Antibody variants against a Trichinella Pol polyprotein

The starting design was an antibody Fv that sat mainly on a helical surface of its target, the retrovirus-related Pol polyprotein from transposon TNT 1-94 of Trichinella. All structures and binding effects described here were predicted by computation, and none was measured in a laboratory.

Target sequence, possibly a single domain of the protein: MDFKLQVDKLESASNWSRWKRQIQLVLRHHAVLEVATGKKVAPMAPPAGSNAENLKKHEEALKAFEKEDTLAQLILVSSMNDANVELTATSKSSAEIWQKLTAMSY

Starting design: VH: QVQLVQSGAEVKKPGASVKVSCKAFGYRLLTNYIHWVRQAPGQGLEWVGWIFPAIGLTNYAQKFQGRVTMTRDTSISTAYMELSRLRSDDTAVYYCARQGLLNLESNIWGQGTMVTVSS VL: DIQMTQSPSSVSASVGDRVTIACRASESIYKNLNWYQQRPGKAPQLLIYAADNLKSGVPSRFSGSGSGTDFTLTINSLQPEDFATYYCQQADYFPATFGGGTKLEIK

Modelled complex:
Amino acid sequence: MDFKLQVDKLESASNWSRWKRQIQLVLRHHAVLEVATGKKVAPMAPPAGSNAENLKKHEEALKAFEKEDTLAQLILVSSMNDANVELTATSKSSAEIWQKLTAMSY
Amino acid sequence: QVQLVQSGAEVKKPGASVKVSCKAFGYRLLTNYIHWVRQAPGQGLEWVGWIFPAIGLTNYAQKFQGRVTMTRDTSISTAYMELSRLRSDDTAVYYCARQGLLNLESNIWGQGTMVTVSS
Amino acid sequence: DIQMTQSPSSVSASVGDRVTIACRASESIYKNLNWYQQRPGKAPQLLIYAADNLKSGVPSRFSGSGSGTDFTLTINSLQPEDFATYYCQQADYFPATFGGGTKLEIK
Repeated sequence: MDFKLQVDKLESASNWSRWKRQIQLVLRHHAVLEVATGKKVAPMAPPAGSNAENLKKHEEALKAFEKEDTLAQLILVSSMNDANVELTATSKSSAEIWQKLTAMSY
Repeated sequence: QVQLVQSGAEVKKPGASVKVSCKAFGYRLLTNYIHWVRQAPGQGLEWVGWIFPAIGLTNYAQKFQGRVTMTRDTSISTAYMELSRLRSDDTAVYYCARQGLLNLESNIWGQGTMVTVSS
Repeated sequence: DIQMTQSPSSVSASVGDRVTIACRASESIYKNLNWYQQRPGKAPQLLIYAADNLKSGVPSRFSGSGSGTDFTLTINSLQPEDFATYYCQQADYFPATFGGGTKLEIK
């Protein structure tokens, strides 16, 4: 995507609001904002005994979600300074990264 | 001032593996893609894959799936590309290149590493 | 995968000439196209990103244009240092694919 917006790296609470506005535009542009904010979550595991067709549909939906979540993680991490990357290093999802940053900067 | 410096030339026999290193100077190897691109003698550029060092994610060209592994050691700002089961048509110069995700102008190439595969 | 077709494969030109190089994507990549210059024995270097933005330090005689599937690199008033190979690269999707290259030779 042709995107000329330079996002200043997240440093601290002092630039949180500006950073948040800018990164939400980037995440929305890539159609991953709802994944990053936790509004869209991983598909639930299918019920025990589900037929092969439903298991395959679940695998495809999960793969699609994981691709979106990976892109959201890449966007978030590339917009942070090294200290914030380290503070969120144990996060398993983009929504977890987002939640940790929000809690620190409130 | 920001540089990528690659390991030296390698000569390998068919069936062997090679591991090329790419060390970053002037910045921490964290939040930019490191692409690997190769160029056979007299030929064009061929994308091999990328690694995003901060989270260790990789993406490989289909041609190299199952033969290439990209890793990194962020403590020494170094990325690696390992190519296994080498054959003569893997003979090429292998480049690493930094590419910004959010800063598209940010692009820096290593000097290249010649890998020669010969019987 | 997105196919990148670059033409011509080679061009002979003289210092002072104007040269255009074309690049076509097999599907729309909007403006997500980079141009690289590679001098003999050297690594490629970024010239133009996002179809029409010059990287800092690139001379203004270089320009890019296009969007969607059809893109052009133009070099006005060729200089001796411009004789090199030029590559386009789509940067919209991974894998990031390169065009076949255009070798610019002195006439």

The prefixes H: and L: mark the antibody's heavy and light chains, and unprefixed residues belong to the target. Numbering is sequential along each chain and follows no antibody scheme.

In CDR-H1, H:Arg28 formed salt bridges with Asp82 and Glu86, H:Leu30 lay against Asp82, and H:Thr31 hydrogen-bonded to Lys9 while touching Val77 and Ser78. H:Phe52 and H:Leu57 in CDR-H2 together covered Thr70, Leu74, Val77 and Ser78. In CDR-H3, H:Leu101 and H:Leu102 spanned Leu74, Ile75, Ser78 and Ser79. CDR-L1 reached the target's amino terminus, with L:Tyr30 at Met1 and L:Lys31 at Asp2. Each candidate was built from and compared with the baseline, meaning the best design so far.

1. The first candidate, H:L102V/L:Y30P, replaced a leucine touching Ser78 and Ser79 and a tyrosine touching Met1. Predicted affinity fell. The complex could not be modelled reliably, so the new contacts were unknown. Valine may have lacked reach, or proline may have distorted CDR-L1, but the two effects could not be separated.

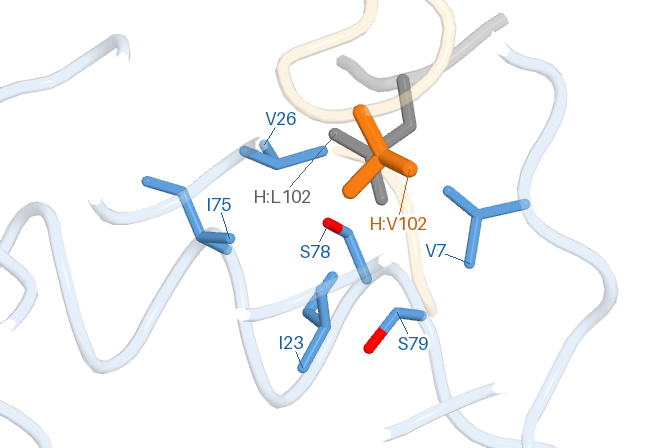
H:L102V is shown with the old side chain in gray, the new one in orange, and target residues including Ile75, Ser78 and Ser79 in blue. Here and below, any dashes link polar atoms that lie close in one sampled model; a bond that most other predictions lack is treated as absent in the text.

2. H:L30H put histidine in place of the leucine beside Asp82. The result was a predicted loss, with no dependable placement of the antibody. A flat, polar ring was perhaps a poor substitute for leucine's branched hydrocarbon tip.

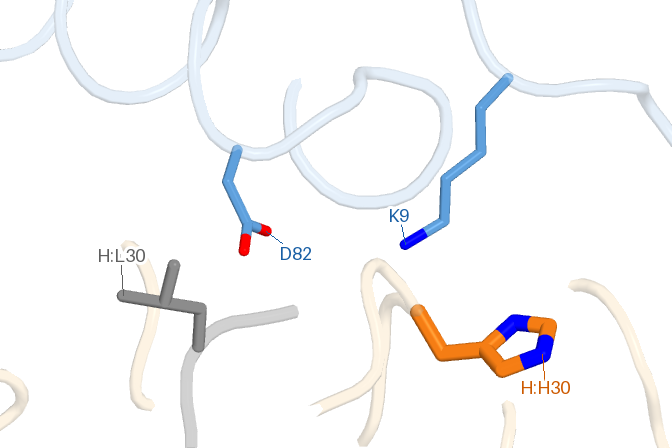
H:L30H is laid onto the earlier design's pose near target Lys9 and Asp82.

3. H:L102S/L:Y30M again changed the leucine at Ser78 and Ser79 and the tyrosine at Met1. This candidate was expected to be a much weaker binder, and its binding geometry was uncertain. Serine removed most of a nonpolar side chain and methionine removed an aromatic ring, either of which could have mattered.

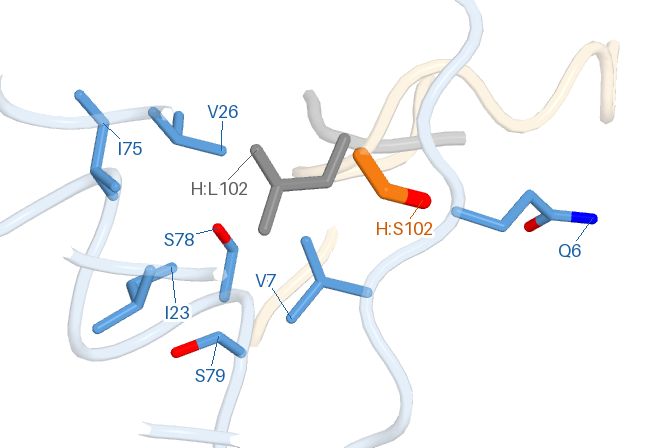
H:L102S is laid onto the earlier pose among target residues including Val7, Ser78 and Ser79.

4. H:N32Y/H:L57Y introduced tyrosines at a CDR-H1 asparagine that had no lasting target contact and at the CDR-H2 leucine on Thr70 and Leu74. Predicted affinity rose sharply, and this candidate became the baseline. H:Tyr32 reached Lys9, while H:Tyr57 kept the leucine's partners. Aromatic rings offer broad surfaces to a helix or to the hydrocarbon part of a lysine, which may explain the gain, although neither substitution could be credited alone.

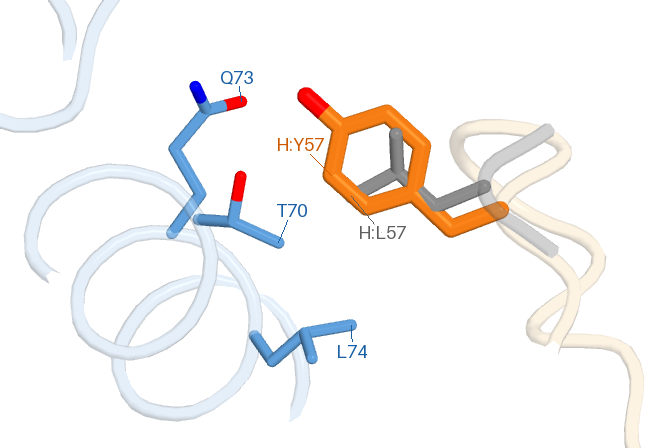
H:L57Y is shown beside target Thr70, Gln73 and Leu74.

5. H:F52N exchanged the phenylalanine lying across Leu74, Val77 and Ser78 for asparagine. A large predicted loss followed, and no trustworthy arrangement of the complex emerged. A small polar amide probably could not cover this largely hydrophobic patch as the ring had.

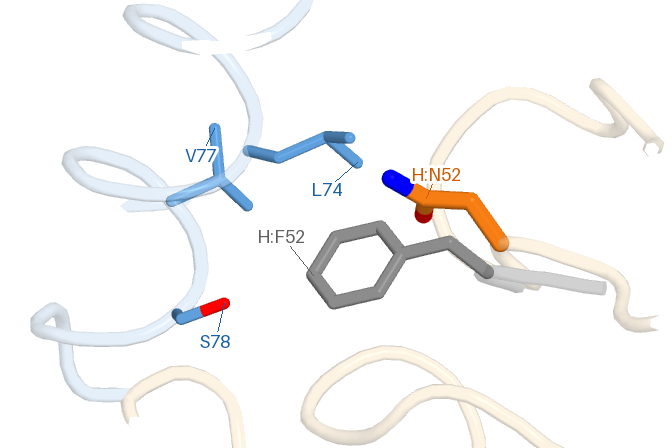
H:F52N is laid onto the earlier pose with target Leu74, Val77 and Ser78.

6. H:Y32F/H:L102I altered the tyrosine on Lys9 and the leucine that, in this baseline, touched Val7, Ser78 and Ser79 and shared a backbone hydrogen bond with Val7. Predicted affinity fell. H:Phe32 only grazed Lys9, while H:Ile102 kept the leucine's neighbours and added Ile75 but lacked the backbone bond. Either the missing hydroxyl or isoleucine's branching near the backbone may have outweighed the added contact.

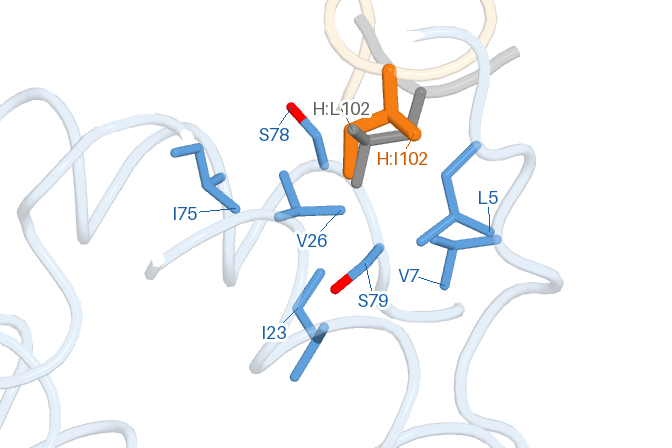
H:L102I is shown among target residues including Val7, Ile75, Ser78 and Ser79.

7. H:L30V shortened the CDR-H1 leucine that rested against Asp82. The candidate was expected to be a far weaker binder, and its contacts could not be assigned with confidence. Since valine is also hydrophobic, the result suggested that length and shape mattered at this position.

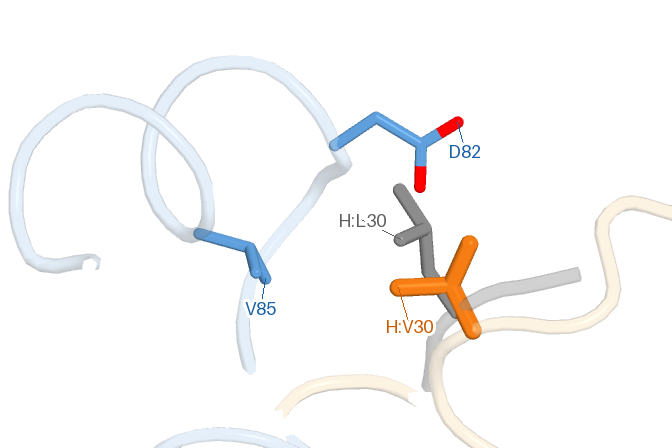
H:L30V is shown near target Asp82 and Val85.

8. H:L101V made the same chemical change in CDR-H3, where the leucine touched Leu74, Ile75 and Ser78. It gave a predicted gain and was carried forward. Valine kept Leu74 and Ser78, while H:Leu102 left Ser78 and Ser79 and took up Ile75. H:Tyr33 also gained contact with Leu74, and H:Thr31 with Ser78. The smaller side chain apparently let its neighbours settle differently against the helix, so one kind of substitution had opposite effects in two environments.

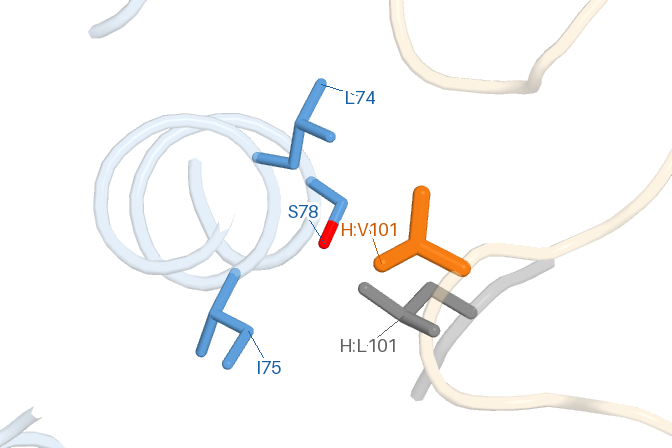
H:L101V is shown with target Leu74, Ile75 and Ser78.

9. H:L30R/L:N32K placed positive charges at the leucine beside Asp82 and at a CDR-L1 asparagine with no regular target partner. Predicted affinity fell. H:Arg30 formed salt bridges with Asp82 and Glu86, L:Lys32 found no steady partner, and H:Val101 gained Ile75. However, H:Thr31 lost its hydrogen bond to Lys9, H:Phe52 lost Ser78, and H:Leu102 lost a contact with Val26. The new charge pairs may have come at the expense of fit elsewhere.

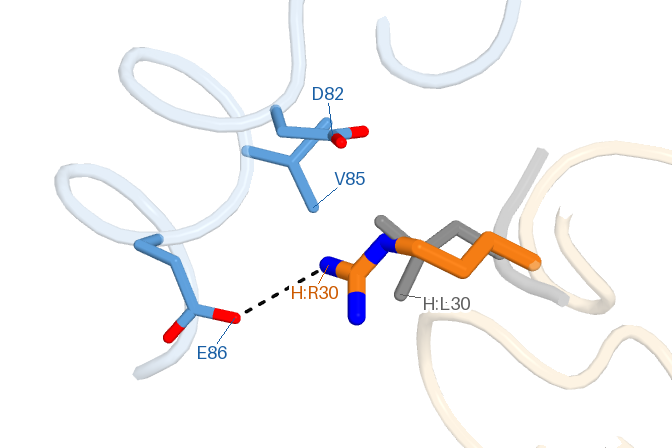
H:L30R is shown with target Asp82, Val85 and Glu86.

10. H:R28Y/H:V101N replaced the arginine paired with Asp82 and Glu86 and the valine on Leu74 and Ser78. The predicted loss was large, and the antibody's position on the target was unresolved. Removing a favorable charge and putting a polar amide beside Leu74 were both plausible costs.

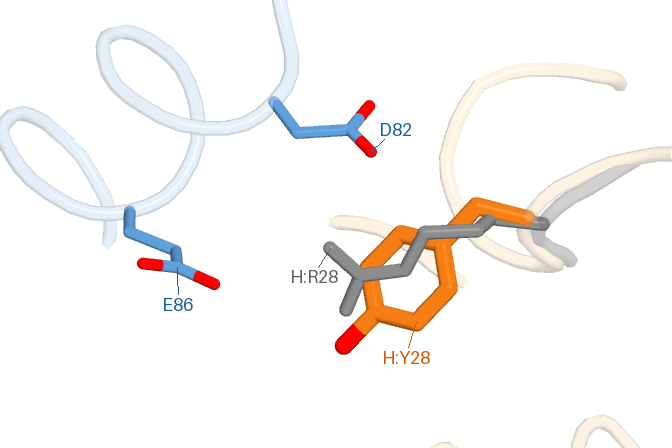
H:R28Y is laid onto the earlier pose beside target Asp82 and Glu86.

11. H:R28Y alone changed the arginine at Asp82 and Glu86 while leaving H:Val101 in place. This candidate was expected to be a weaker binder. Tyrosine still touched Asp82 but could not form salt bridges, and its bulky ring apparently offered little in return. The milder loss compared with candidate 10 suggested that H:V101N had added harm there.

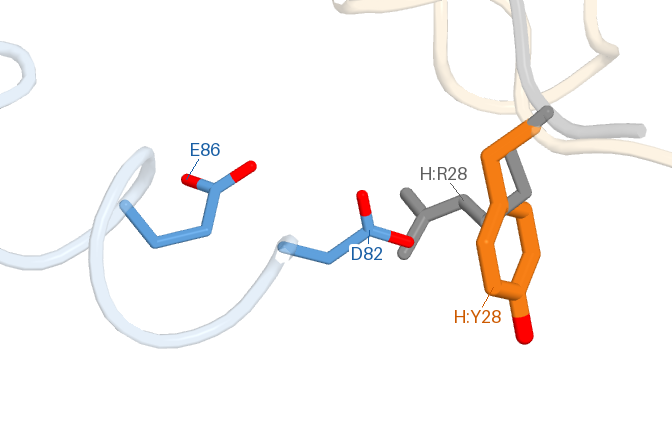
H:R28Y is shown with target Asp82 and Glu86.

12. H:F52A reduced the side chain over Leu74, Val77 and Ser78 to a methyl group. Predicted affinity fell steeply, and the complex had no reliable model. With both polar asparagine and nonpolar alanine faring badly, the likely requirement was the broad surface that phenylalanine supplied.

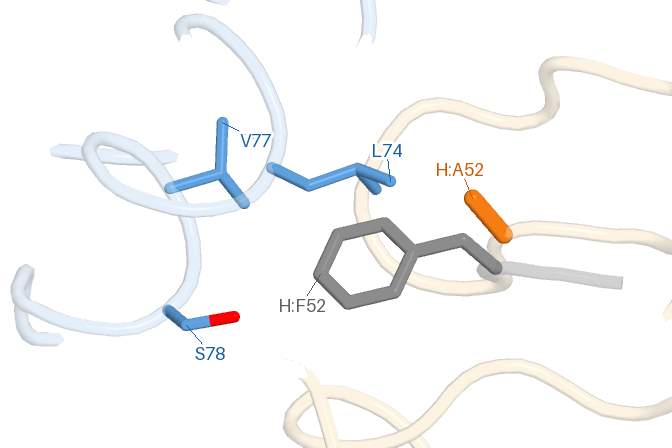
H:F52A is shown with target Leu74, Val77 and Ser78.

13. H:Y57D put aspartate in place of a tyrosine that by now lay against Thr70 and Gln73 and hydrogen-bonded to the latter. The outcome was a large predicted loss. Aspartate made only marginal contact with Thr70. Although H:Ile55 gained Gln73 and Val77, H:Thr31 lost its bond to Lys9 and H:Leu102 lost Ile75. The short, charged side chain probably could not span the distance that tyrosine had bridged.

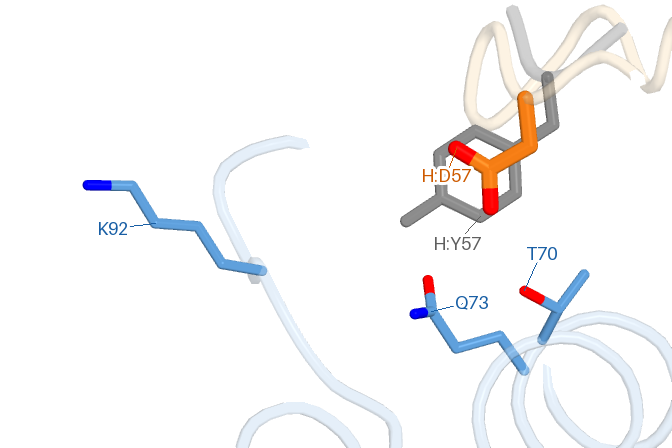
H:Y57D is shown near target Thr70, Gln73 and Lys92.

14. H:V101P/H:L102V changed adjacent CDR-H3 residues, the valine on Leu74 and Ser78 and the leucine on Val26 and Ile75. Predicted affinity fell a long way, and the new contacts were uncertain. Proline may have constrained the loop, or H:Val102 may have been too short. Every candidate that replaced H:Leu102 fared worse, but each also carried a second substitution.

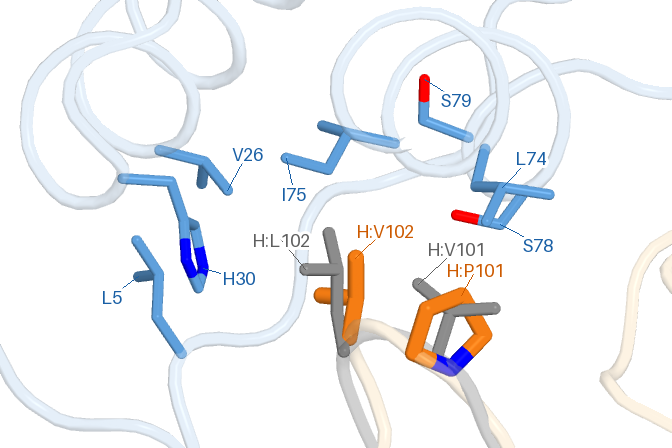
H:V101P/H:L102V is shown among target residues including Val26, Leu74, Ile75 and Ser78.

15. H:R28S/H:L29F replaced the arginine at Asp82 and Glu86 and its neighbour, a leucine without persistent target contact. Predicted affinity was essentially unchanged, and the baseline was retained. H:Ser28 hydrogen-bonded to Asp82, H:Phe29 made no stable contact, and H:Thr31 lost Val77. The salt bridges thus seemed replaceable, perhaps by the serine's hydrogen bond, though an indirect contribution from H:Phe29 remained possible.

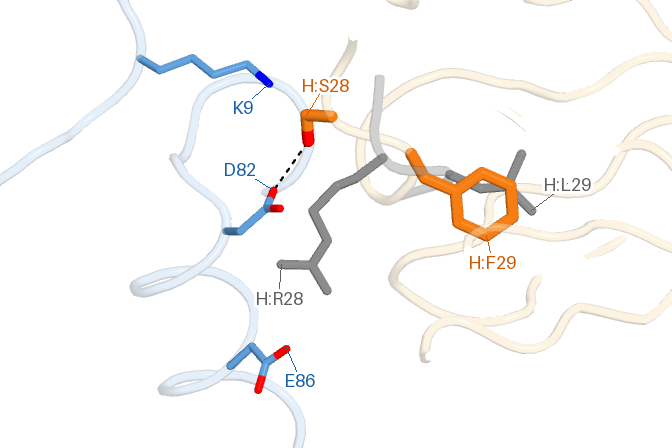
H:R28S/H:L29F is shown with target Lys9, Asp82 and Glu86.

16. H:R28E reversed the charge of the arginine paired with Asp82 and Glu86. The candidate was expected to be a much weaker binder. Glutamate brought its negative charge close to Asp82, H:Leu30 lost contact with that residue, and H:Leu102 lost Ile75. Repulsion was the likely reason that this change cost more than neutral tyrosine had.

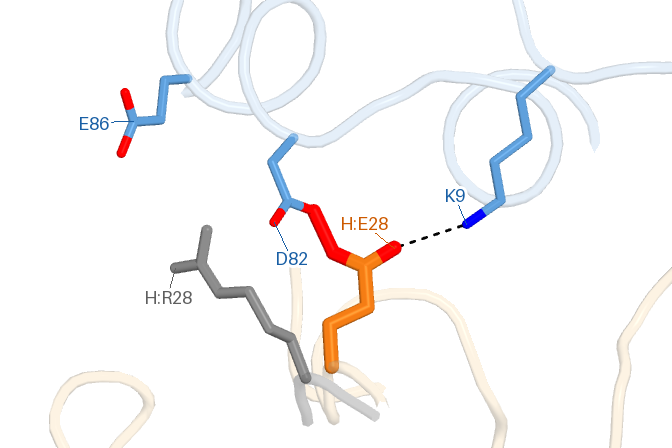
H:R28E is shown with target Lys9, Asp82 and Glu86.

17. L:P95T substituted threonine for a CDR-L3 proline that had no sustained contact with the target. Predicted affinity rose, and the substitution was kept. Threonine did not steadily engage the target either, but L:Tyr93 now lay against His30 and hydrogen-bonded to it, and L:Phe94 reached Leu71. H:Arg28 meanwhile lost its salt bridge to Asp82. Releasing proline's backbone constraint may have let the neighbouring aromatic residues approach the target.

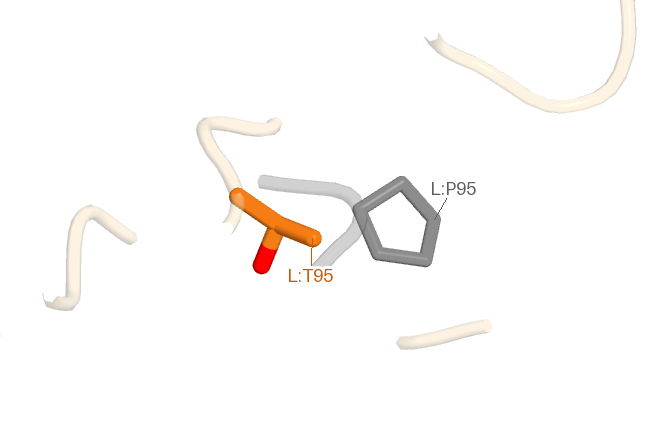
L:P95T is shown with no target residue close enough to be drawn.

The best design overall was candidate 17, which carried H:N32Y/H:L57Y/H:L101V/L:P95T. It was expected to be a much stronger binder than the start, and its interface was modelled with confidence.

Final design: VH: QVQLVQSGAEVKKPGASVKVSCKAFGYRLLTYYIHWVRQAPGQGLEWVGWIFPAIGYTNYAQKFQGRVTMTRDTSISTAYMELSRLRSDDTAVYYCARQGVLNLESNIWGQGTMVTVSS VL: DIQMTQSPSSVSASVGDRVTIACRASESIYKNLNWYQQRPGKAPQLLIYAADNLKSGVPSRFSGSGSGTDFTLTINSLQPEDFATYYCQQADYFTATFGGGTKLEIK

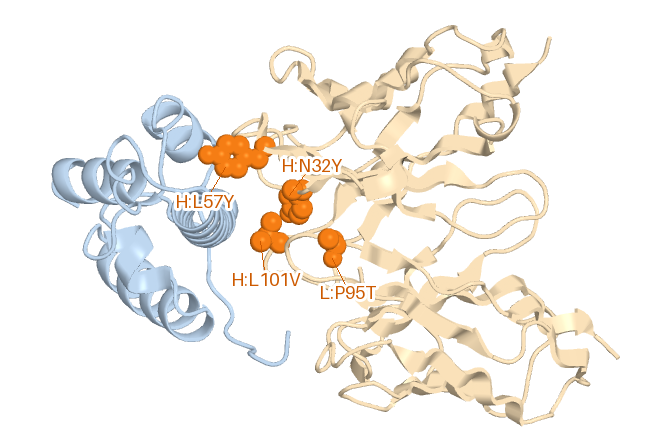
The whole final complex is shown with the target in pale blue, the antibody in pale orange, and side chains that differ from the start as orange spheres.

The predictions favored a binder that covered the helical patch around Leu74, Ile75, Val77 and Ser78 with well-sized hydrophobic side chains. That meant a broad ring at H:Phe52, a compact residue at H:Val101 and, less certainly, the reach of H:Leu102 toward Val26 and Ile75. H:Tyr33 and H:Thr31 added to this cover, the latter also hydrogen-bonding to Lys9. H:Tyr57 supplied both bulk and hydrogen bonding at Thr70 and Gln73. H:Tyr32 arrived with it but was not among the final contacts, so its own role remained uncertain.

At the acidic edge around Asp82 and Glu86, the predictions favored H:Leu30 against Asp82 and Val85, together with a hydrogen-bond donor of suitable shape, either H:Arg28 or, alongside H:Phe29, H:Ser28. In the light chain they favored a CDR-L3 that let L:Tyr93 and L:Phe94 cover His30, Lys67, Thr70 and Leu71, while L:Asn53 hydrogen-bonded to Lys4. The changes to avoid were a negative charge beside Asp82, small replacements for the CDR-H2 aromatics, a different shape in place of H:Leu30 and, on evidence from paired substitutions, polar residues or proline at the contacting positions of CDR-H3.